Q: The target is a DUF192 domain-containing protein from Comamonadaceae, with this sequence: MNLPRLILTLAESRIEALVARSEEDREQGLMECRSLGPDEGMLFVQDEAKEACFWMKDTPLDLSVAFIDEQGRILNVEDMEADSLESKCAAGPARYVLEMRLGWFGEHGIRAGDTIEGLPPLEGVTPPASPAAAA

The starting design is a 69-residue minibinder: RQVRKIKLTEEEADELLKDYKKFIEFRKENNLKVKYVVFDGDSIYVNLEGVVVELDKNDPDKLIVHKKR

The two are predicted to dock like this:
Amino acid sequence: MNLPRLILTLAESRIEALVARSEEDREQGLMECRSLGPDEGMLFVQDEAKEACFWMKDTPLDLSVAFIDEQGRILNVEDMEADSLESKCAAGPARYVLEMRLGWFGEHGIRAGDTIEGLPPLEGVTPPASPAAAA
Amino acid sequence: RQVRKIKLTEEEADELLKDYKKFIEFRKENNLKVKYVVFDGDSIYVNLEGVVVELDKNDPDKLIVHKKR
Repeated sequence: MNLPRLILTLAESRIEALVARSEEDREQGLMECRSLGPDEGMLFVQDEAKEACFWMKDTPLDLSVAFIDEQGRILNVEDMEADSLESKCAAGPARYVLEMRLGWFGEHGIRAGDTIEGLPPLEGVTPPASPAAAA
Repeated sequence: RQVRKIKLTEEEADELLKDYKKFIEFRKENNLKVKYVVFDGDSIYVNLEGVVVELDKNDPDKLIVHKKR
């Protein structure tokens, strides 16, 4: 994976996350990734707040996934099995999604309602699909 | 990794999948309800109780059953 990396702090825990901003990178995710360090993960930055959905097709790691709103508040955390074709979705409008190894959030006392600091800015916030400027 | 998931009513699922005869037979023989679908390239992944069925937009006779773990 040659994506940009970012250091995040969650409840006094430091992590290193690959950052996926483009649609192509978000769809790729950790596909065919066979290992993560104990505090390594991937941060998905959405183009817009939405109930984004994720699956584990071709992803050979067990992961925990946090869906995060524009204010950095965790909406929900889901455990996802390696290679599963079942999808899990944000419980509300998520602007970020953070994938860590299975159980990481629980082991660090992080749950829905907690706030993450140090998230990258929402640079390039996209207007609705029918922007007024195009009219 | 991110996907586009589509929830469908039973009627919408029947219309979407009407040309997939092997799938129609499989679903009815097993009395399964479509929960949602996911599109990935030319493939359609139909989520049902206990299984996911992979279909191909270019080959209506292709049907692969994936059991949930």

How does it sit on the target?

A: All structures and binding effects here are predicted, not measured. The binder's N-terminal loop lies along the target, with R1, Q2 and V3 making backbone hydrogen bonds to target W55, R26 and C53, respectively. Binder R1 also forms a salt bridge with target D58, and binder K5 rests against target C53 and C89.

The binder's strands cover a neighboring patch. Its V38, D40 and Y45 gather around target W55, while its Y45, V52 and H66 meet target L85. Binder D40 pairs with target K57, binder Y36 hydrogen-bonds to target S87, and near the C-terminus binder K68 leans on target E86.

Q: Take that design as the current lead. What would you expect R1L to do to binding strength, if anything?

A: Probably weaken it. Binder R1 nestles among target E27, Q28, M31, W55 and K57, and hydrogen-bonds to the backbones of E27 and K57. Leucine's side chain is shorter and cannot donate hydrogen bonds, which may be the trouble, but the variant has no reliable pose in which to check.

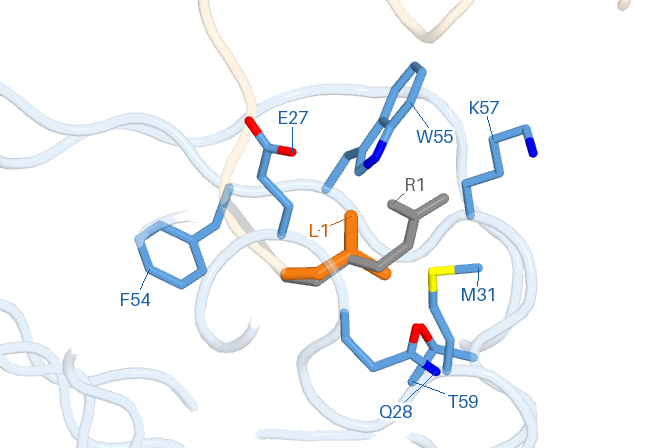
R1L is shown with the old side chain in gray, the new one in orange, and target residues including E27, M31, W55 and K57 in blue. Dashes in these pictures mark polar contacts in a single prediction; some don't hold up in repeat predictions, and the text doesn't count them.

Q: Rate R1K together with Y45W as a modification to binding.

A: Harmful, most likely. Lysine keeps the positive charge but lacks arginine's flat guanidinium group, while tryptophan adds bulk where binder Y45 meets target W55, K57 and L85. The new contacts are uncertain, and the blame cannot be assigned to either change alone.

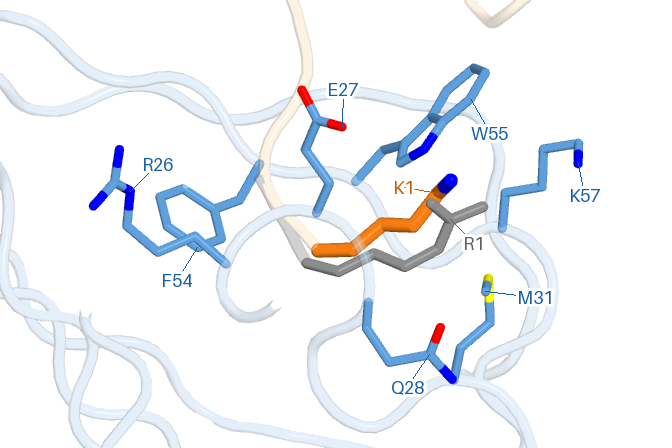
R1K is shown near target E27, Q28, M31, W55 and K57.

Q: Tag the Y36M variant as better, worse or a tie.

A: A predicted tie, so the tyrosine stays. Methionine gives up the hydrogen bonds to target S87 and touches target C53 instead. Elsewhere, binder R4 gains a salt bridge to target E27, binder D40 settles against target K57, and binder K5 leaves target C89. These gains and losses may cancel.

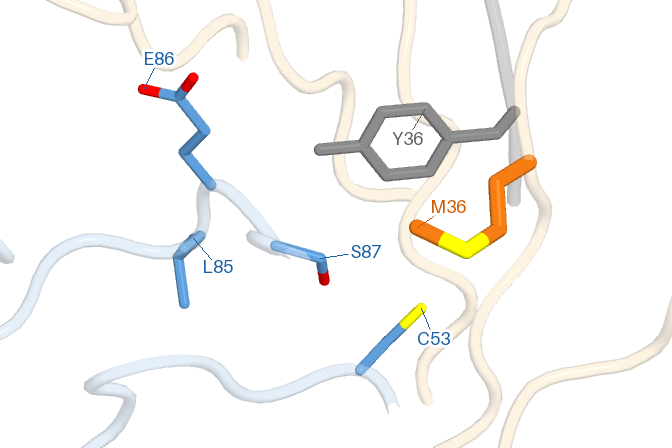
Y36M is shown with target C53, L85, E86 and S87.

Q: I need a binder at least as good as the current lead. Does R69W clear that bar?

A: Yes, it is predicted to match the lead, though it does not replace it. The binder's terminal arginine only grazes target E81 and A82, and tryptophan only grazes target E86. The large ring apparently finds no surface to settle on.

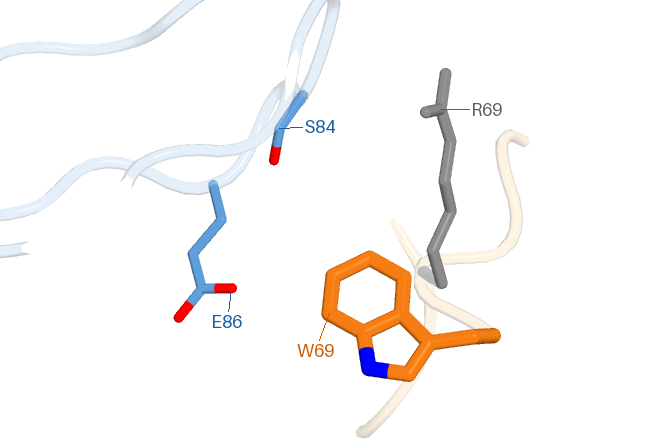
R69W is shown near target S84 and E86, with the old binder laid onto the new pose.

Q: Would swapping the current lead for the K68R variant improve our hit?

A: No, it is modelled as a lateral move, and the lysine stays. Binder K68 lies against target E86, whereas arginine forms a salt bridge with it. The charges suit each other, but an ion pair must compete with water, which may be why no clear gain follows.

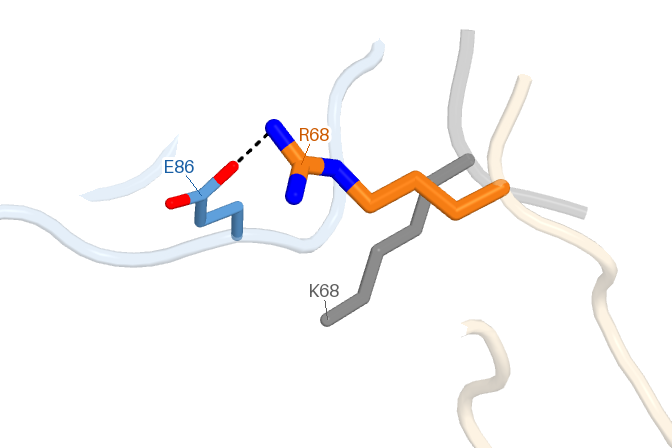
K68R is shown beside target E86.

Q: What effect on binding strength would you expect from R1W with Q2W?

A: Probably a large weakening. Tryptophans replace both the arginine and binder Q2, which hydrogen-bonds to target R26 and Q46 and lies against target F54. The variant cannot be placed with confidence. Bulky rings plausibly fit poorly where flexible polar side chains sit, though this step does not separate their effects.

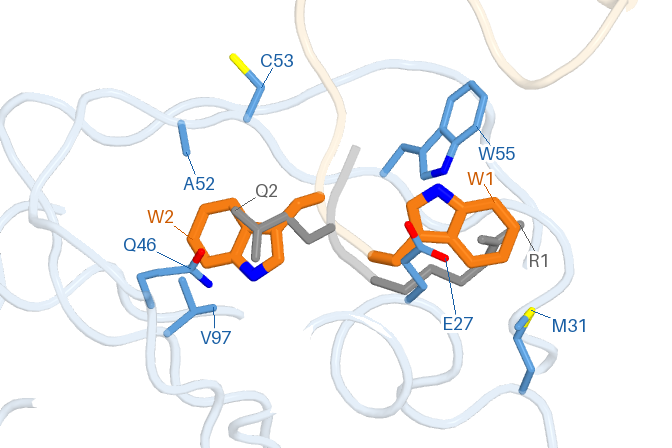
R1W and Q2W are shown with target E27, M31, Q46, C53 and W55.

Q: How do you rate N58K as a change to binding?

A: Neutral, most likely, and it is not kept. This binder loop position makes no lasting contact with the target as either asparagine or lysine, so the added charge has no evident partner there.

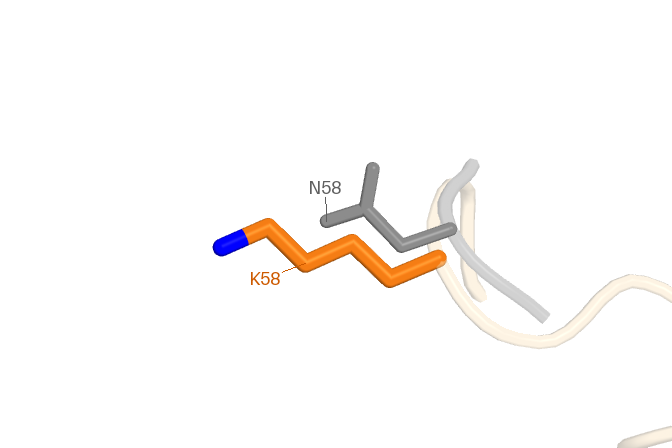
N58K is shown, with no target residue close enough to be drawn.

Q: Is the variant with R1E and R4F better, worse or a tie?

A: Worse, by prediction, and its pose is unresolved. Glutamate reverses the charge at binder position 1 and cannot donate arginine's hydrogen bonds to the target backbone. Binder R4 has no stable target contact to lose, so R1E is the natural suspect, but the pair does not prove it.

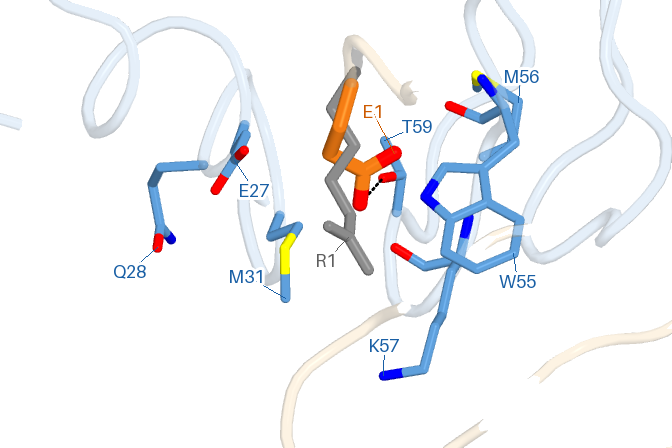
R1E is shown among target E27, Q28, M31, W55 and K57.

Q: Does R4A meet the standard of the current lead?

A: Yes, it is expected to match it, and the lead stays as it is. Neither arginine nor alanine here holds on to the target, and the only contact gained is binder Y36 resting against target S87. The long side chain at position 4 appears dispensable.

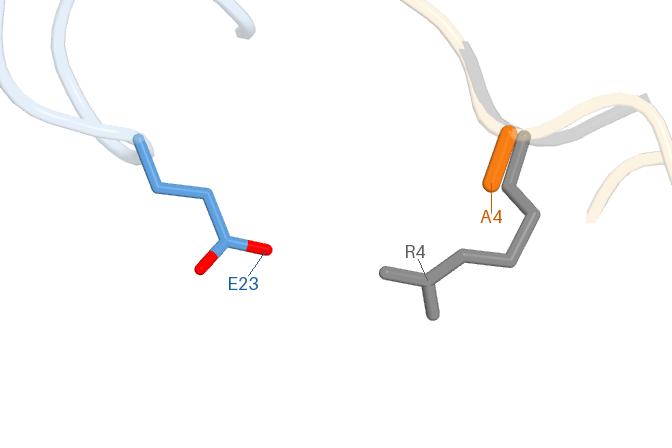
R4A is shown near target E23.

Q: Would trading the current lead for K68D be an improvement?

A: No, the prediction is a sideways move, so it is set aside. Aspartate loses the lysine's contact with target E86 and finds no other partner. Even reversed charge is tolerated, suggesting that this contact contributes little in the present design.

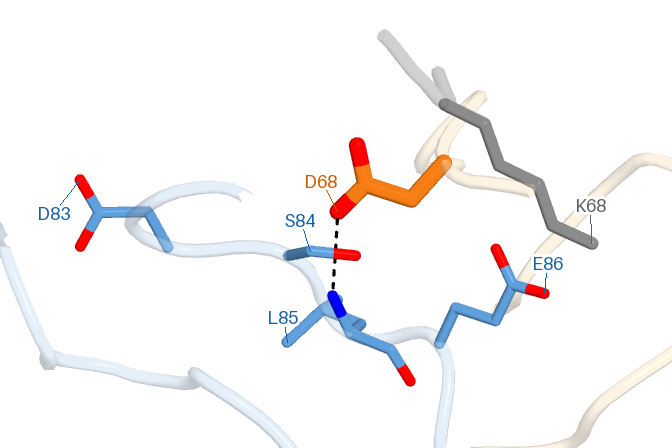
K68D is shown with target D83, S84, L85 and E86.

Q: What, if anything, should D19E do to binding strength?

A: Probably strengthen it, and this variant becomes the current lead. The change keeps the negative charge and lengthens the side chain by one methylene group. Neither residue steadily touches the target, so the contacts do not explain the gain.

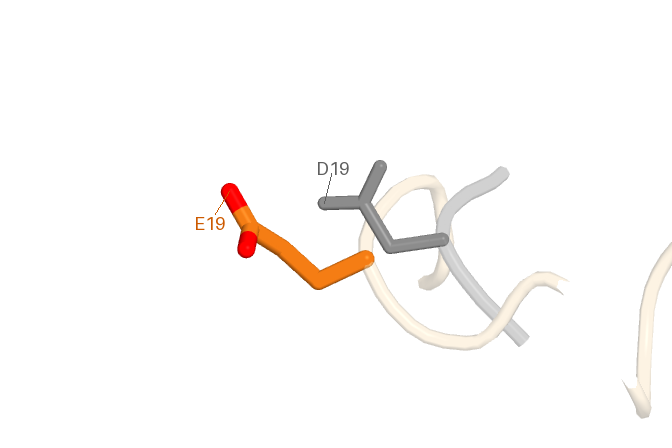
D19E is shown, with no target residue near enough to appear.

Q: With E19 carried forward, rate N47D for its effect on binding.

A: Harmful, most likely. Binder N47, on the second strand, brushes target L85 and E86, while aspartate has no persistent contact. Binder Y36 also loses its hydrogen bond to the backbone of target S87, and binder K68 loses a salt bridge that it makes with target E86 in the current lead. A negative charge near that glutamate may push the target loop away.

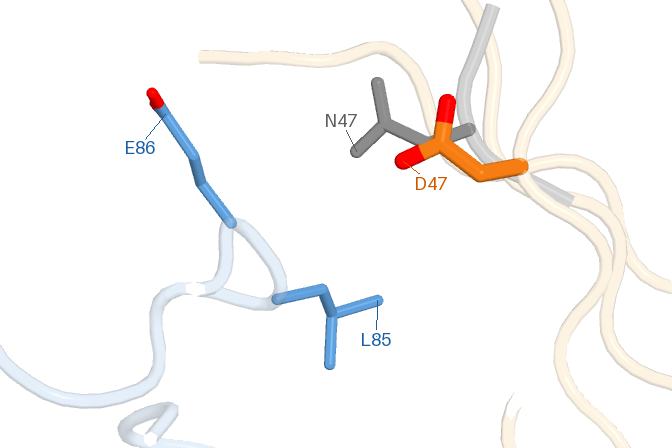
N47D is shown beside target L85 and E86.

Q: Which tag fits Q2H: better, worse or tie?

A: Worse, as computed. Histidine preserves the backbone hydrogen bond to target R26 and still lies against target R26 and F54, but glutamine's additional hydrogen bonds to target R26 and Q46 disappear. The flexible amide seems to reach partners that the rigid ring cannot.

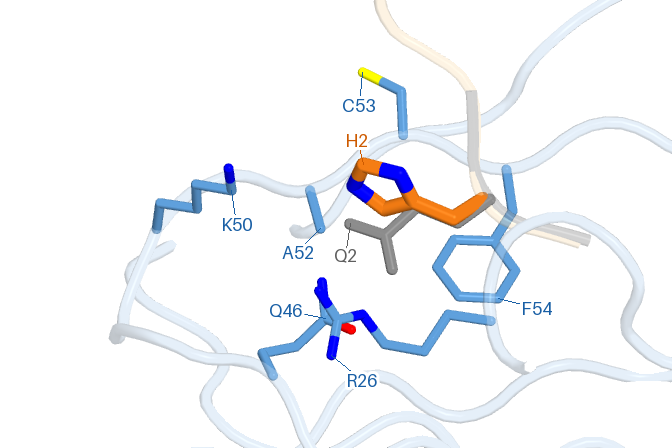
Q2H is shown with target R26, Q46, C53 and F54.

Q: I want nothing less than the current lead. Does V38L clear that bar?

A: Yes, and it is predicted to surpass it by a wide margin, becoming the new lead. Binder V38, on the first strand, touches target W55. Leucine keeps that contact and also reaches target S87. The longer nonpolar side chain probably fills space beside the tryptophan ring that valine leaves open.

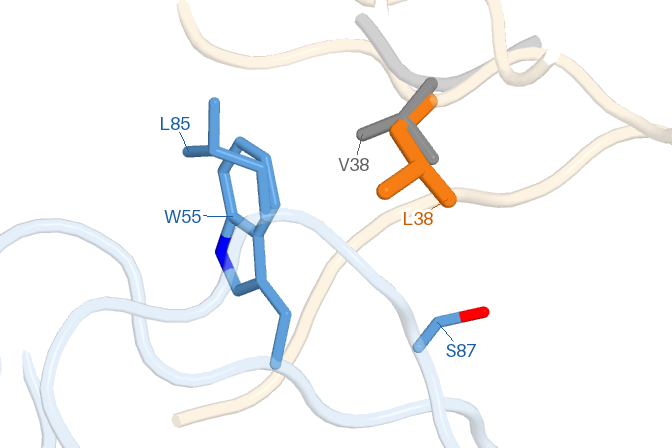
V38L is shown with target W55, L85 and S87.

Q: The current lead now has E19 and L38. Would swapping it for the K68S variant improve our hit?

A: No, it is a predicted setback. In this lead, binder K68 both rests against target E86 and forms a salt bridge with it, while serine offers only a hydrogen bond. Losing the ion pair may matter now, although aspartate is tolerated in the starting design, which lacks that bridge. The position's value may depend on the rest of the binder.

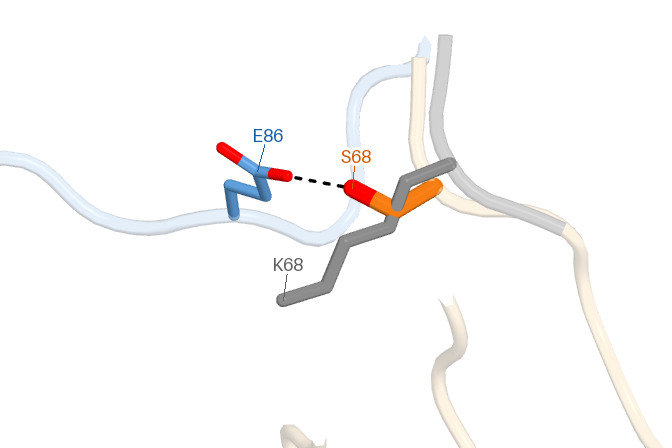
K68S is shown beside target E86.

Q: What would you expect R1M to do to the strength of binding?

A: Probably weaken it greatly. Methionine is long and flexible, but it has neither arginine's charge nor the donors for its hydrogen bonds to the backbones of target E27 and K57. No dependable pose emerges, so that explanation remains an inference.

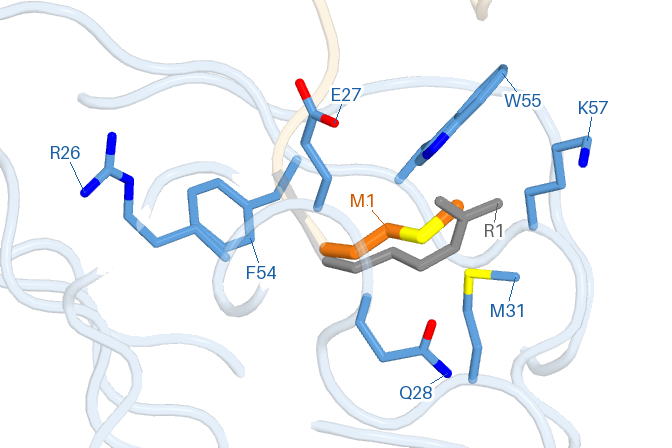
R1M is shown near target E27, Q28, M31, W55 and K57.

Q: Rate the combination of K5Q and R69K.

A: Beneficial, most likely, and both enter the current lead. Binder Q5 retains the lysine's contact with target C53 and its hydrogen bond to target S87, but leaves target C89. Where binder R69 only skims target E81, lysine lies against it and hydrogen-bonds to the backbone of target A82. Binder Y36 also gains contact with target S87. A better seated C-terminus could account for the gain, but neither change is tested alone.

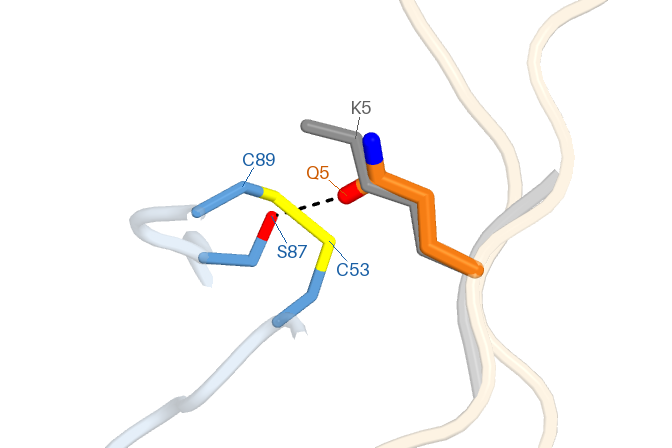
K5Q is shown with target C53, S87 and C89.

Q: Tag R1M with K69M as better, worse or a tie against that lead.

A: Far worse, in the prediction. Binder M1 occupies the arginine's site and keeps its backbone's hydrogen bonds to target W55 and E99, but the bonds to the backbones of target E27 and K57 are gone. Binder M69 loses the bond to target A82 and scarcely reaches target E81, and binder Y36 sits less closely against target S87. Since R1M alone is very damaging in the previous lead, it could explain much of this, suggesting that filling the site is not enough.

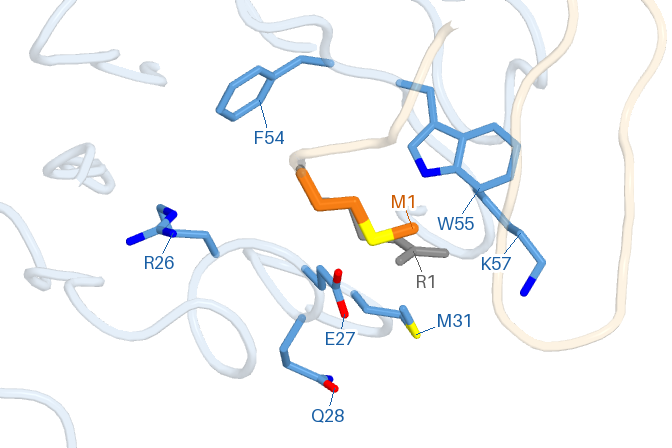
R1M is shown among target R26, E27, M31, W55 and K57.

Q: Which design is best overall?

A: The one carrying K5Q, D19E, V38L and R69K. It is predicted to bind far better than the start, with a confidently modelled interface: RQVRQIKLTEEEADELLKEYKKFIEFRKENNLKVKYVLFDGDSIYVNLEGVVVELDKNDPDKLIVHKKK

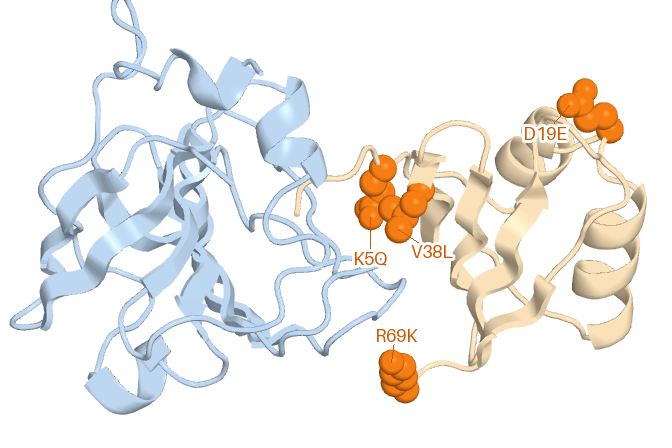
The final complex is shown with the target in pale blue, the binder in pale orange, and the side chains changed by K5Q, D19E, V38L and R69K as orange spheres.

Q: What does this target want from a binder?

A: The predictions favor an N-terminal loop that pairs its backbone with target W55, R26 and C53 and adds side-chain hydrogen bonds. That means arginine at binder position 1, reaching the backbones of target E27 and K57, and glutamine at position 2, reaching target R26 and Q46.

They also favor nonpolar cover for target W55, with leucine at binder position 38 giving the clearest gain. Binder V3, D40, Y45, V52 and H66 complete the surface around target W55, K57 and L85, though none is varied alone. At the C-terminus, lysines at binder positions 68 and 69 suit target E86 and E81, with K69 supported only in combination with Q5. Binder E19 is favored for reasons the contacts do not reveal.

The predictions argue against replacing binder R1, even with a side chain that fills its site, and against a ring at position 2, an aspartate at position 47 near target E86, or a serine at position 68 once its salt bridge has formed.